Client: What surface of the target does this nanobody cover?

Consultant: The modelled site spans helices and adjoining loops of a helix-turn-helix domain protein from Desulfofundulus. All structures and outcomes here are computed rather than measured, so real binding may differ.

Client: The target is: MNVGARIKQLRKAKKLSQRELADLTSISQPVINRLENNTRIADVDSLKRICSALGITLAEFFADQAPELPPDIRQMIDVARKLTPLQRELIISVMKEMAKDNQTEGE

The starting nanobody, numbered sequentially rather than by an antibody scheme, is: EVQLVESGGGLVQPGGSLRLSCVGSGRSLSRYATGWYRQAPGQEPEFLARILVNGVIAYADSVKGRFTISRDLAKSTVYLQMDYLKPEDTAVYYCNAALFGSLEDAWGQGTQVTVSS

Predicted structure:
């Protein structure tokens, strides 16, 4: 796992700048930058602070090894990134209802 | 599962103030990092403010000094006080809660804020 790349990925997913993450973690912005670029090795305390700021657990931080997604699922994700948060929640609700229709017992 | 409902949006003149509220139901907000985002038409969502479970707060540069996030855990409510509003602040404002144990955040439906001269 590339820890620095993971920090950067999650920070960007939450739409945070390095300085905003620095403010939330009490880690200086230069140190955040060095952690993201892997020129400084993150210790456990730094990772705990970063995960807390991002609203995830350490387990979730390290659980980035998902199987390769089918191309159509990847395309759905790419399109969804252009939607508002509300639009995405509505689409997820529709998808959940459609998934029930694909099952004989329901639920 | 927590459900979030925003309120307090509306039309306001430049220089005016609004206070947004976000009420969490189903669960207390005491165990969530909560925050506010906004999105103007055709733009990606923009981070505004976040308050962590331990009370640490951060703001986006564009609103620092003008917006204040706070919470009332007894009422399961997060607030965004917006002062010195500008036309550029016109957007749909969303409440967000980061749910530990899941990578999916909870989002409200949004409340429209319009700042017009």
């Amino acid at each position: 796992m590339n820890v620095g790349a993971r920090i950067k990925q999650l920070r960007k997913a939450k739409k945070l700048s390095q300085r905003e993450l620095a403010d939330l973690t009490s880690i200086s912005q230069p140190v955040i930058n060095r952690l993201e670029n892997n020129t400084r090795i993150a210790d456990v305390d730094s990772l705990k602070r970063i995960c807390s700021a991002l609203g995830i657990t350490l387990a979730e931080f390290f659980a980035d090894q998902a199987p390769e997604l089918p191309p159509d699922i990847r395309q759905m994700i790419d399109v969804a990134r252009k939607l508002t948060p509300l639009q995405r929640e509505l689409i997820i609700s529709v998808m959940k209802e459609m998934a029930k229709d694909n099952q004989t017992e329901g639920e | 599962e927590v459900q979030l409902v925003e309120s307090g949006g509306g039309l306001v003149q430049p220089g005016g103030s609004l206070r947004l509220s976000c009420v969490g139901s189903g669960r207390s907000l005491s165990r969530y990092a909560t925050g506010w985002y906004r999105q103007a038409p055709g733009q990606e969502p923009e981070f505004l403010a976040r308050i962590l479970v331990n009370g640490v707060i951060a703001y986006a540069d564009s609103v620092k000094g003008r917006f204040t996030i706070s919470r009332d855990l007894a009422k399961s409510t997060v607030y965004l006080q917006m002062d010195y509003l500008k036309p550029e602040d016109t957007a749909v404002y969303y409440c967000n809660a980061a749910l530990f144990g899941s990578l999916e955040d909870a989002w409200g439906q949004g409340t429209q804020v319009t700042v017009s001269s």

Which way does affinity move with A58→G/L99→Y?

Consultant: These binder residues, in CDR2 and CDR3, have no assignable contacts because the starting design has no reliable placement. Predicted affinity moves downward. The mutant's placement is also uncertain, leaving the drop unexplained.

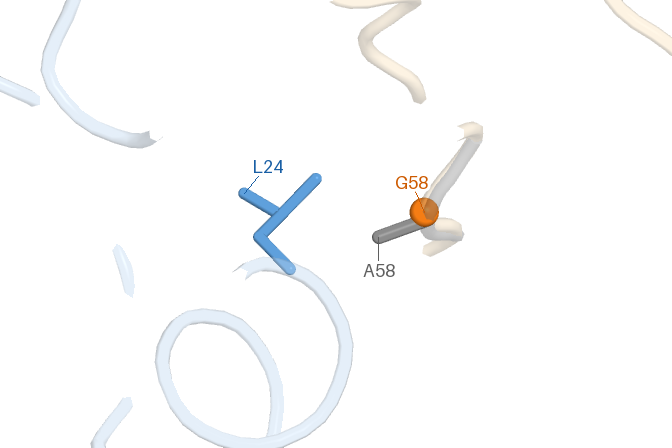
A58→G near target L24, with the old side chain gray, the new orange and target residues blue. The close-ups each come from a single predicted structure, whose polar contacts are dashed; a bond that most other predictions lack is treated as absent in the text.

Client: Before I order V56→R/S102→N, in CDR2 and CDR3, does it hurt binding?

Consultant: No, it is predicted to be essentially neutral. There is still no dependable interface to interpret.

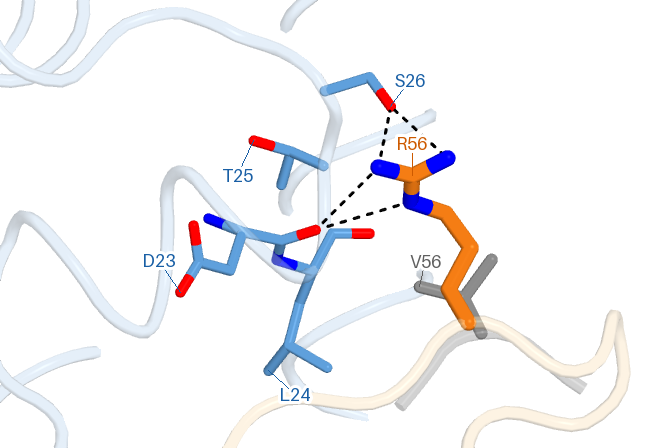
V56→R beside target D23 through S26.

Client: Evaluate A33→S/A58→S, in CDR1 and CDR2.

Consultant: Computed affinity decreases. Each replacement adds a hydroxyl, but without a settled pose I cannot say why that costs anything.

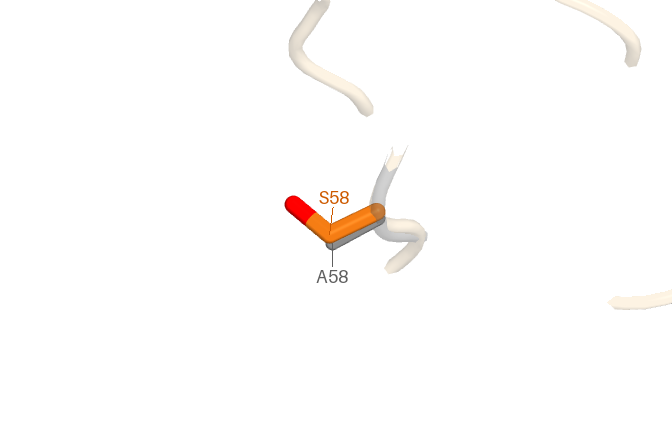
A58→S, with no target residue close enough to draw.

Client: Where does A58→K/S102→K take affinity?

Consultant: Downward, in the prediction. Two added positive charges leave the placement unresolved, and the starting design stays.

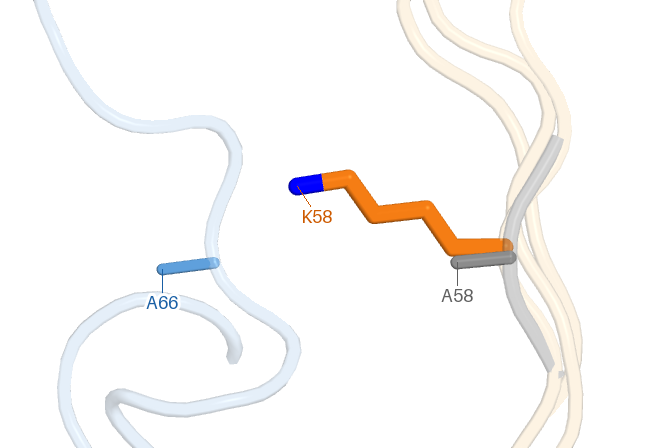
A58→K near target A66.

Client: Would V56→R/I57→Y, both in CDR2, hurt binding?

Consultant: No, it is predicted to help, and this becomes the best design so far. A credible pose appears: binder R56 hydrogen-bonds to target S26 and the backbone of target D23 and L24, while binder Y57 only grazes the latter two. Arginine plausibly suits exposed carbonyls at a helix end, though it brought no gain alongside S102→N, so the credit belongs to the pair.

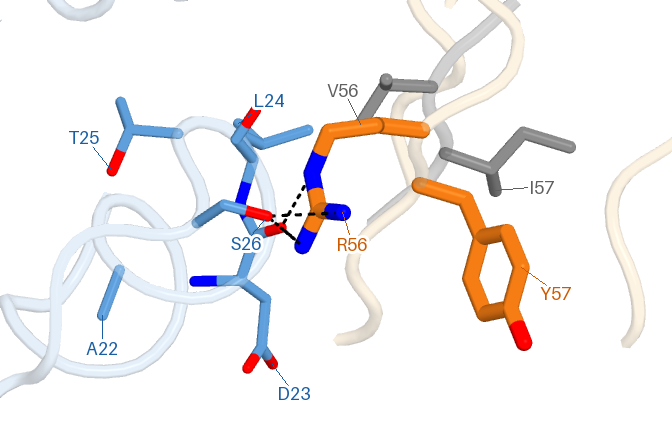
V56→R/I57→Y beside target A22 through S26.

Client: With that pair carried forward, assess Y57→I/S102→G.

Consultant: Binder Y57 grazes target D23 and L24, and binder S102 skims target G55 and E60. Expected affinity decreases. Those faint contacts persist, and the glycine also brushes target I56, so the contacts don't explain the loss.

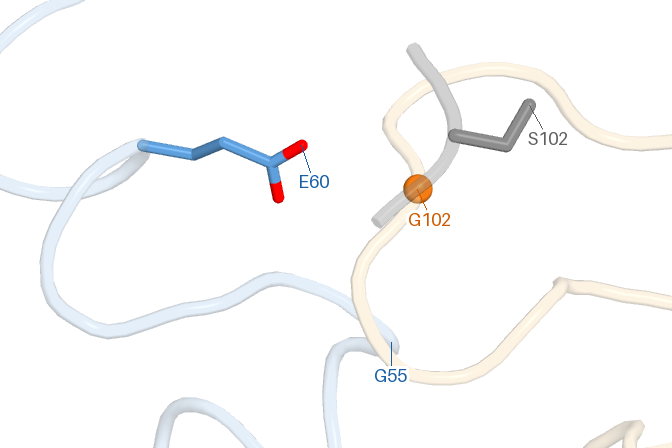
S102→G near target G55 and E60.

Client: Which direction does affinity go with R56→K/D105→S?

Consultant: Binder R56 bonds to the target's helix end, and D105 in CDR3 forms a salt bridge with target K14. Predicted affinity falls sharply, and the pose becomes unreliable. Lysine offers fewer hydrogen-bonding options and serine has no charge; either could be responsible.

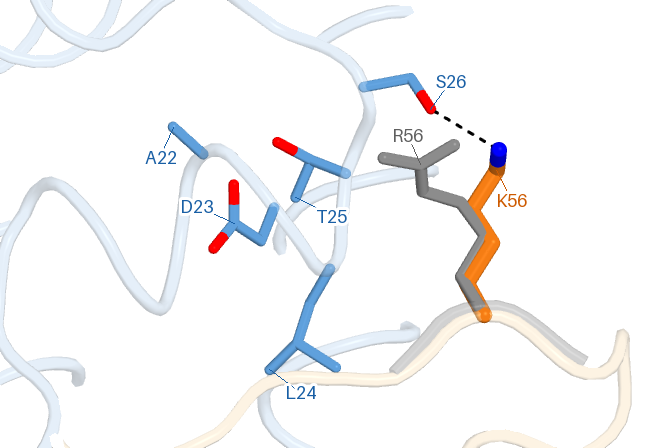
R56→K beside target A22 through S26.

Client: Does R56→Y/Y57→M hurt binding?

Consultant: The old residues both meet target D23 and L24, the arginine through hydrogen bonds. Yes, modelled binding suffers badly, with no trustworthy placement left. Losing arginine's donors is a likely cause, though this mutant doesn't isolate it.

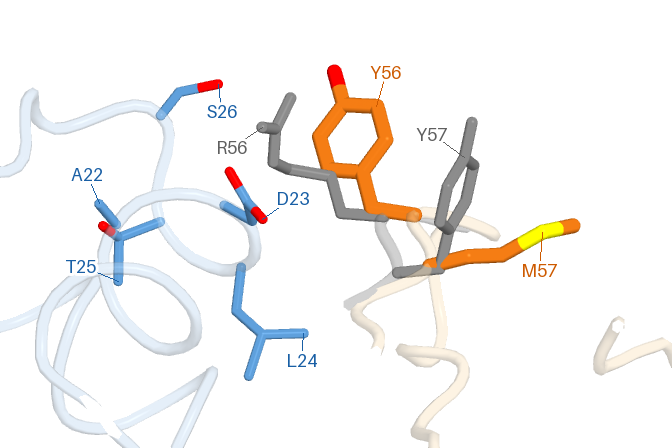
R56→Y/Y57→M overlaid on the earlier pose, beside target A22 through S26.

Client: Evaluate L103→G/E104→L, in CDR3.

Consultant: Binder L103 hardly reaches target E60, and binder E104 has no lasting contact. Predicted affinity increases greatly, making this the best design so far. The binder's G103 backbone now hydrogen-bonds to target E60, and its F100 settles against target G55, while its L104 finds no steady partner. Glycine may let the loop bend closer, and removing an acid may ease the approach to target E60, but their contributions can't be separated.

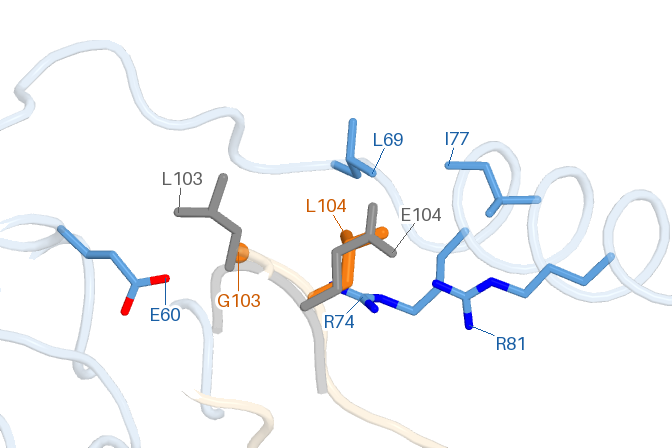
L103→G/E104→L with target E60, L69, R74, I77 and R81.

Client: Building on that, where does R50→W move affinity?

Consultant: Binder R50, in CDR2, rests against target L24, close to the similarly charged target K14. Computed affinity moves far downward. Tryptophan only brushes target K14, L24 and A53, and binder A98 loses its contact with target G55. The bulky ring probably fits poorly enough to outweigh any relief from repulsion.

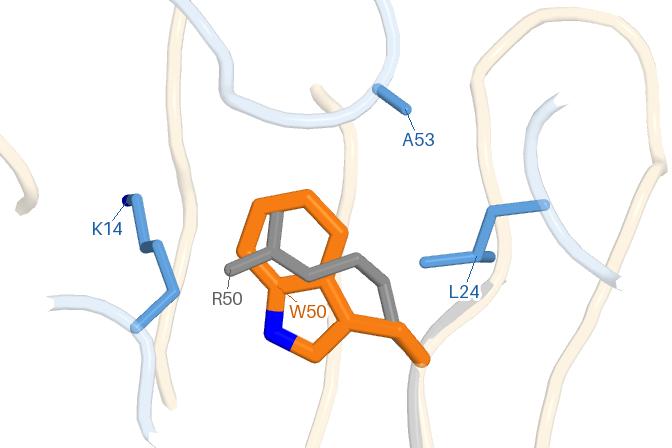
R50→W near target K14, L24 and A53.

Client: Before S102→I goes on the order sheet, does it hurt?

Consultant: Binder S102 currently hydrogen-bonds to target E60 through its backbone. Yes, predicted binding suffers. Isoleucine merely leans on that glutamate, and binder Y59 and D61 lose their hydrogen bond and salt bridge to target R19. The branched side chain may shift the loop and tilt the whole binder.

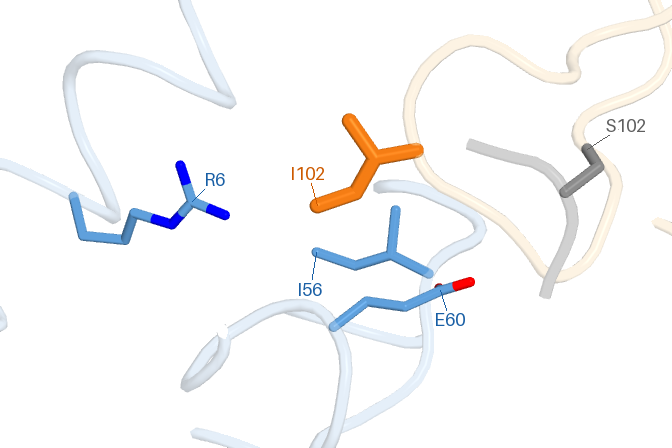
S102→I near target R6, I56 and E60.

Client: What is the effect of A58→S/L104→G?

Consultant: Binder A58 nestles against target E20 and L24, while binder L104 has no consistent partner. Expected affinity decreases steeply, and the placement turns uncertain. A hydroxyl may suit that snug spot poorly, or another glycine may loosen CDR3 too much.

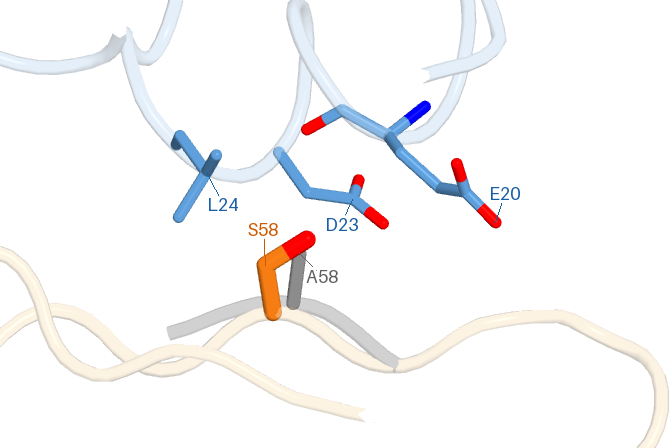
A58→S overlaid on the earlier pose, near target E20, D23 and L24.

Client: Which way does affinity move with F100→P?

Consultant: Binder F100, in CDR3, lies against target G55, I56 and T57. Predicted affinity moves upward, giving a new best design so far. Proline keeps contact with target G55 and I56, and binder R50 gains a hydrogen bond to the target's L54 backbone, although binder A98 leaves target G55. Proline's rigidity may hold the loop in a suitable shape.

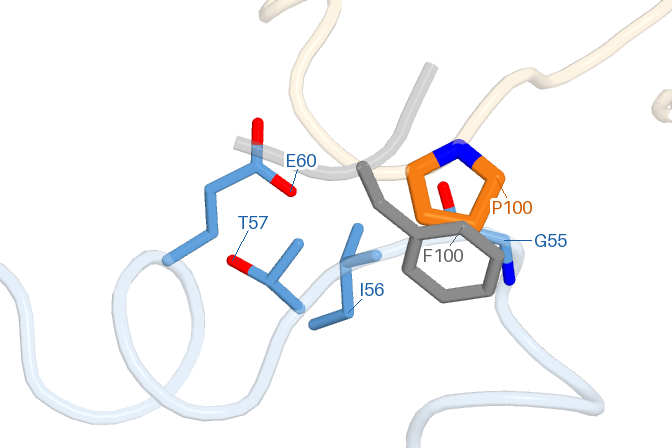
F100→P beside target G55, I56, T57 and E60.

Client: Keeping the proline, does Y57→I/G101→K hurt binding?

Consultant: Binder Y57 lightly touches target D23 and L24, and the binder's G101 backbone hydrogen-bonds to target E60. Yes, modelled binding suffers severely, and no reliable pose remains. An earlier mutant with Y57→I kept its pose, so I suspect the lysine.

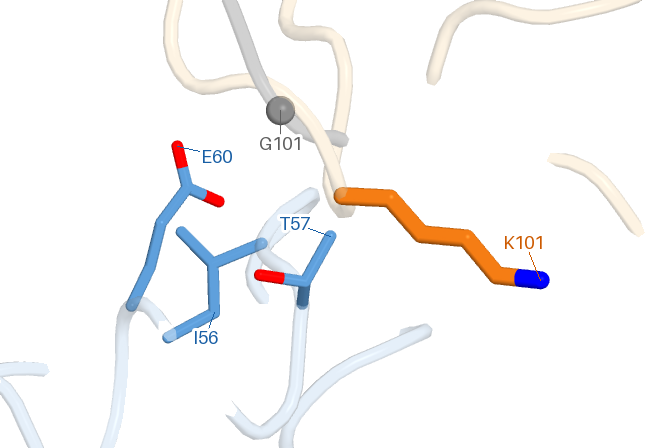
G101→K overlaid on the earlier pose, near target I56, T57 and E60.

Client: Evaluate G101→S alone.

Consultant: It replaces the same glycine bonded to target E60. Predicted affinity decreases greatly. Serine makes no steady contact, and binder R50 loses its bonds to the target's A53 and L54 backbone, though binder A98 regains target G55. This turn probably needs glycine's small size or backbone freedom.

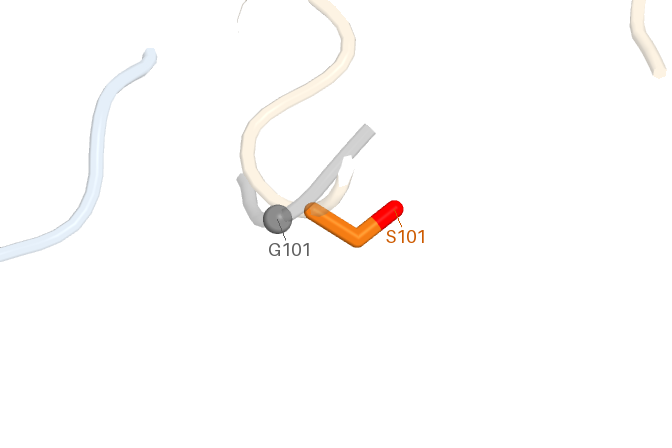
G101→S, with no target residue close enough to draw.

Client: Where does R50→Y/D105→G send affinity?

Consultant: Binder R50 touches target L24 and bonds to the target's A53 and L54 backbone, while binder D105 pairs with target K14. Computed affinity goes far downward, and the pose is no longer dependable. Both replacements remove polar anchors, so either could account for it.

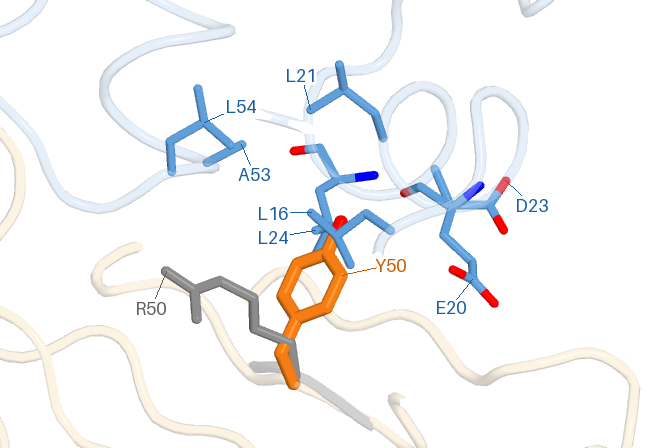
R50→Y overlaid on the earlier pose, near target residues including L24, A53 and L54.

Client: Which design is best overall?

Consultant: The one carrying V56→R/I57→Y/F100→P/L103→G/E104→L, predicted to bind far better than the start, with a confidently modelled interface: EVQLVESGGGLVQPGGSLRLSCVGSGRSLSRYATGWYRQAPGQEPEFLARILVNGRYAYADSVKGRFTISRDLAKSTVYLQMDYLKPEDTAVYYCNAALPGSGLDAWGQGTQVTVSS

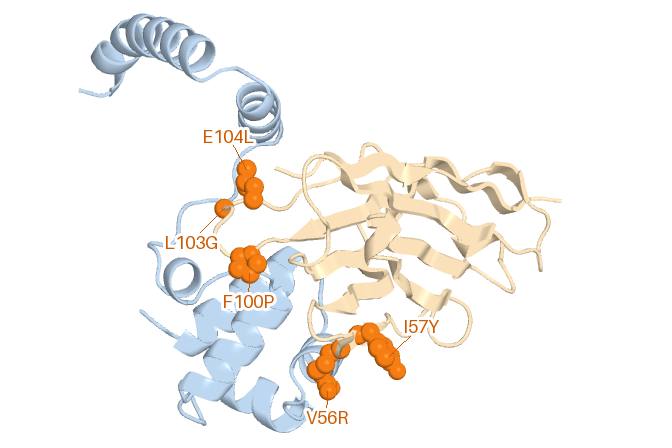
The final complex, with the target pale blue, the binder pale orange and side chains differing from the start as orange spheres.

Client: What does this target want from a binder?

Consultant: The predictions favor arginines at binder positions 50 and 56, donating hydrogen bonds to the target's backbone at two helix ends, with binder L52 and a small A58 against target L24. In CDR3 they favor P100 against target G55 and I56, and glycines at 101 and 103 presenting backbone to target E60.

Around these, the binder's acidic D105, E44 and D61 pair with target K14, K15 and R19 respectively, and its aromatic Y37 and F47 cover the stretch around target K15, though none of these is tested alone. The predictions argue against aromatics at binder position 50, serine or lysine at 101 and isoleucine at 102. Less certainly, since the replacements come in pairs, they also discourage giving up the binder's R56, A58 or D105.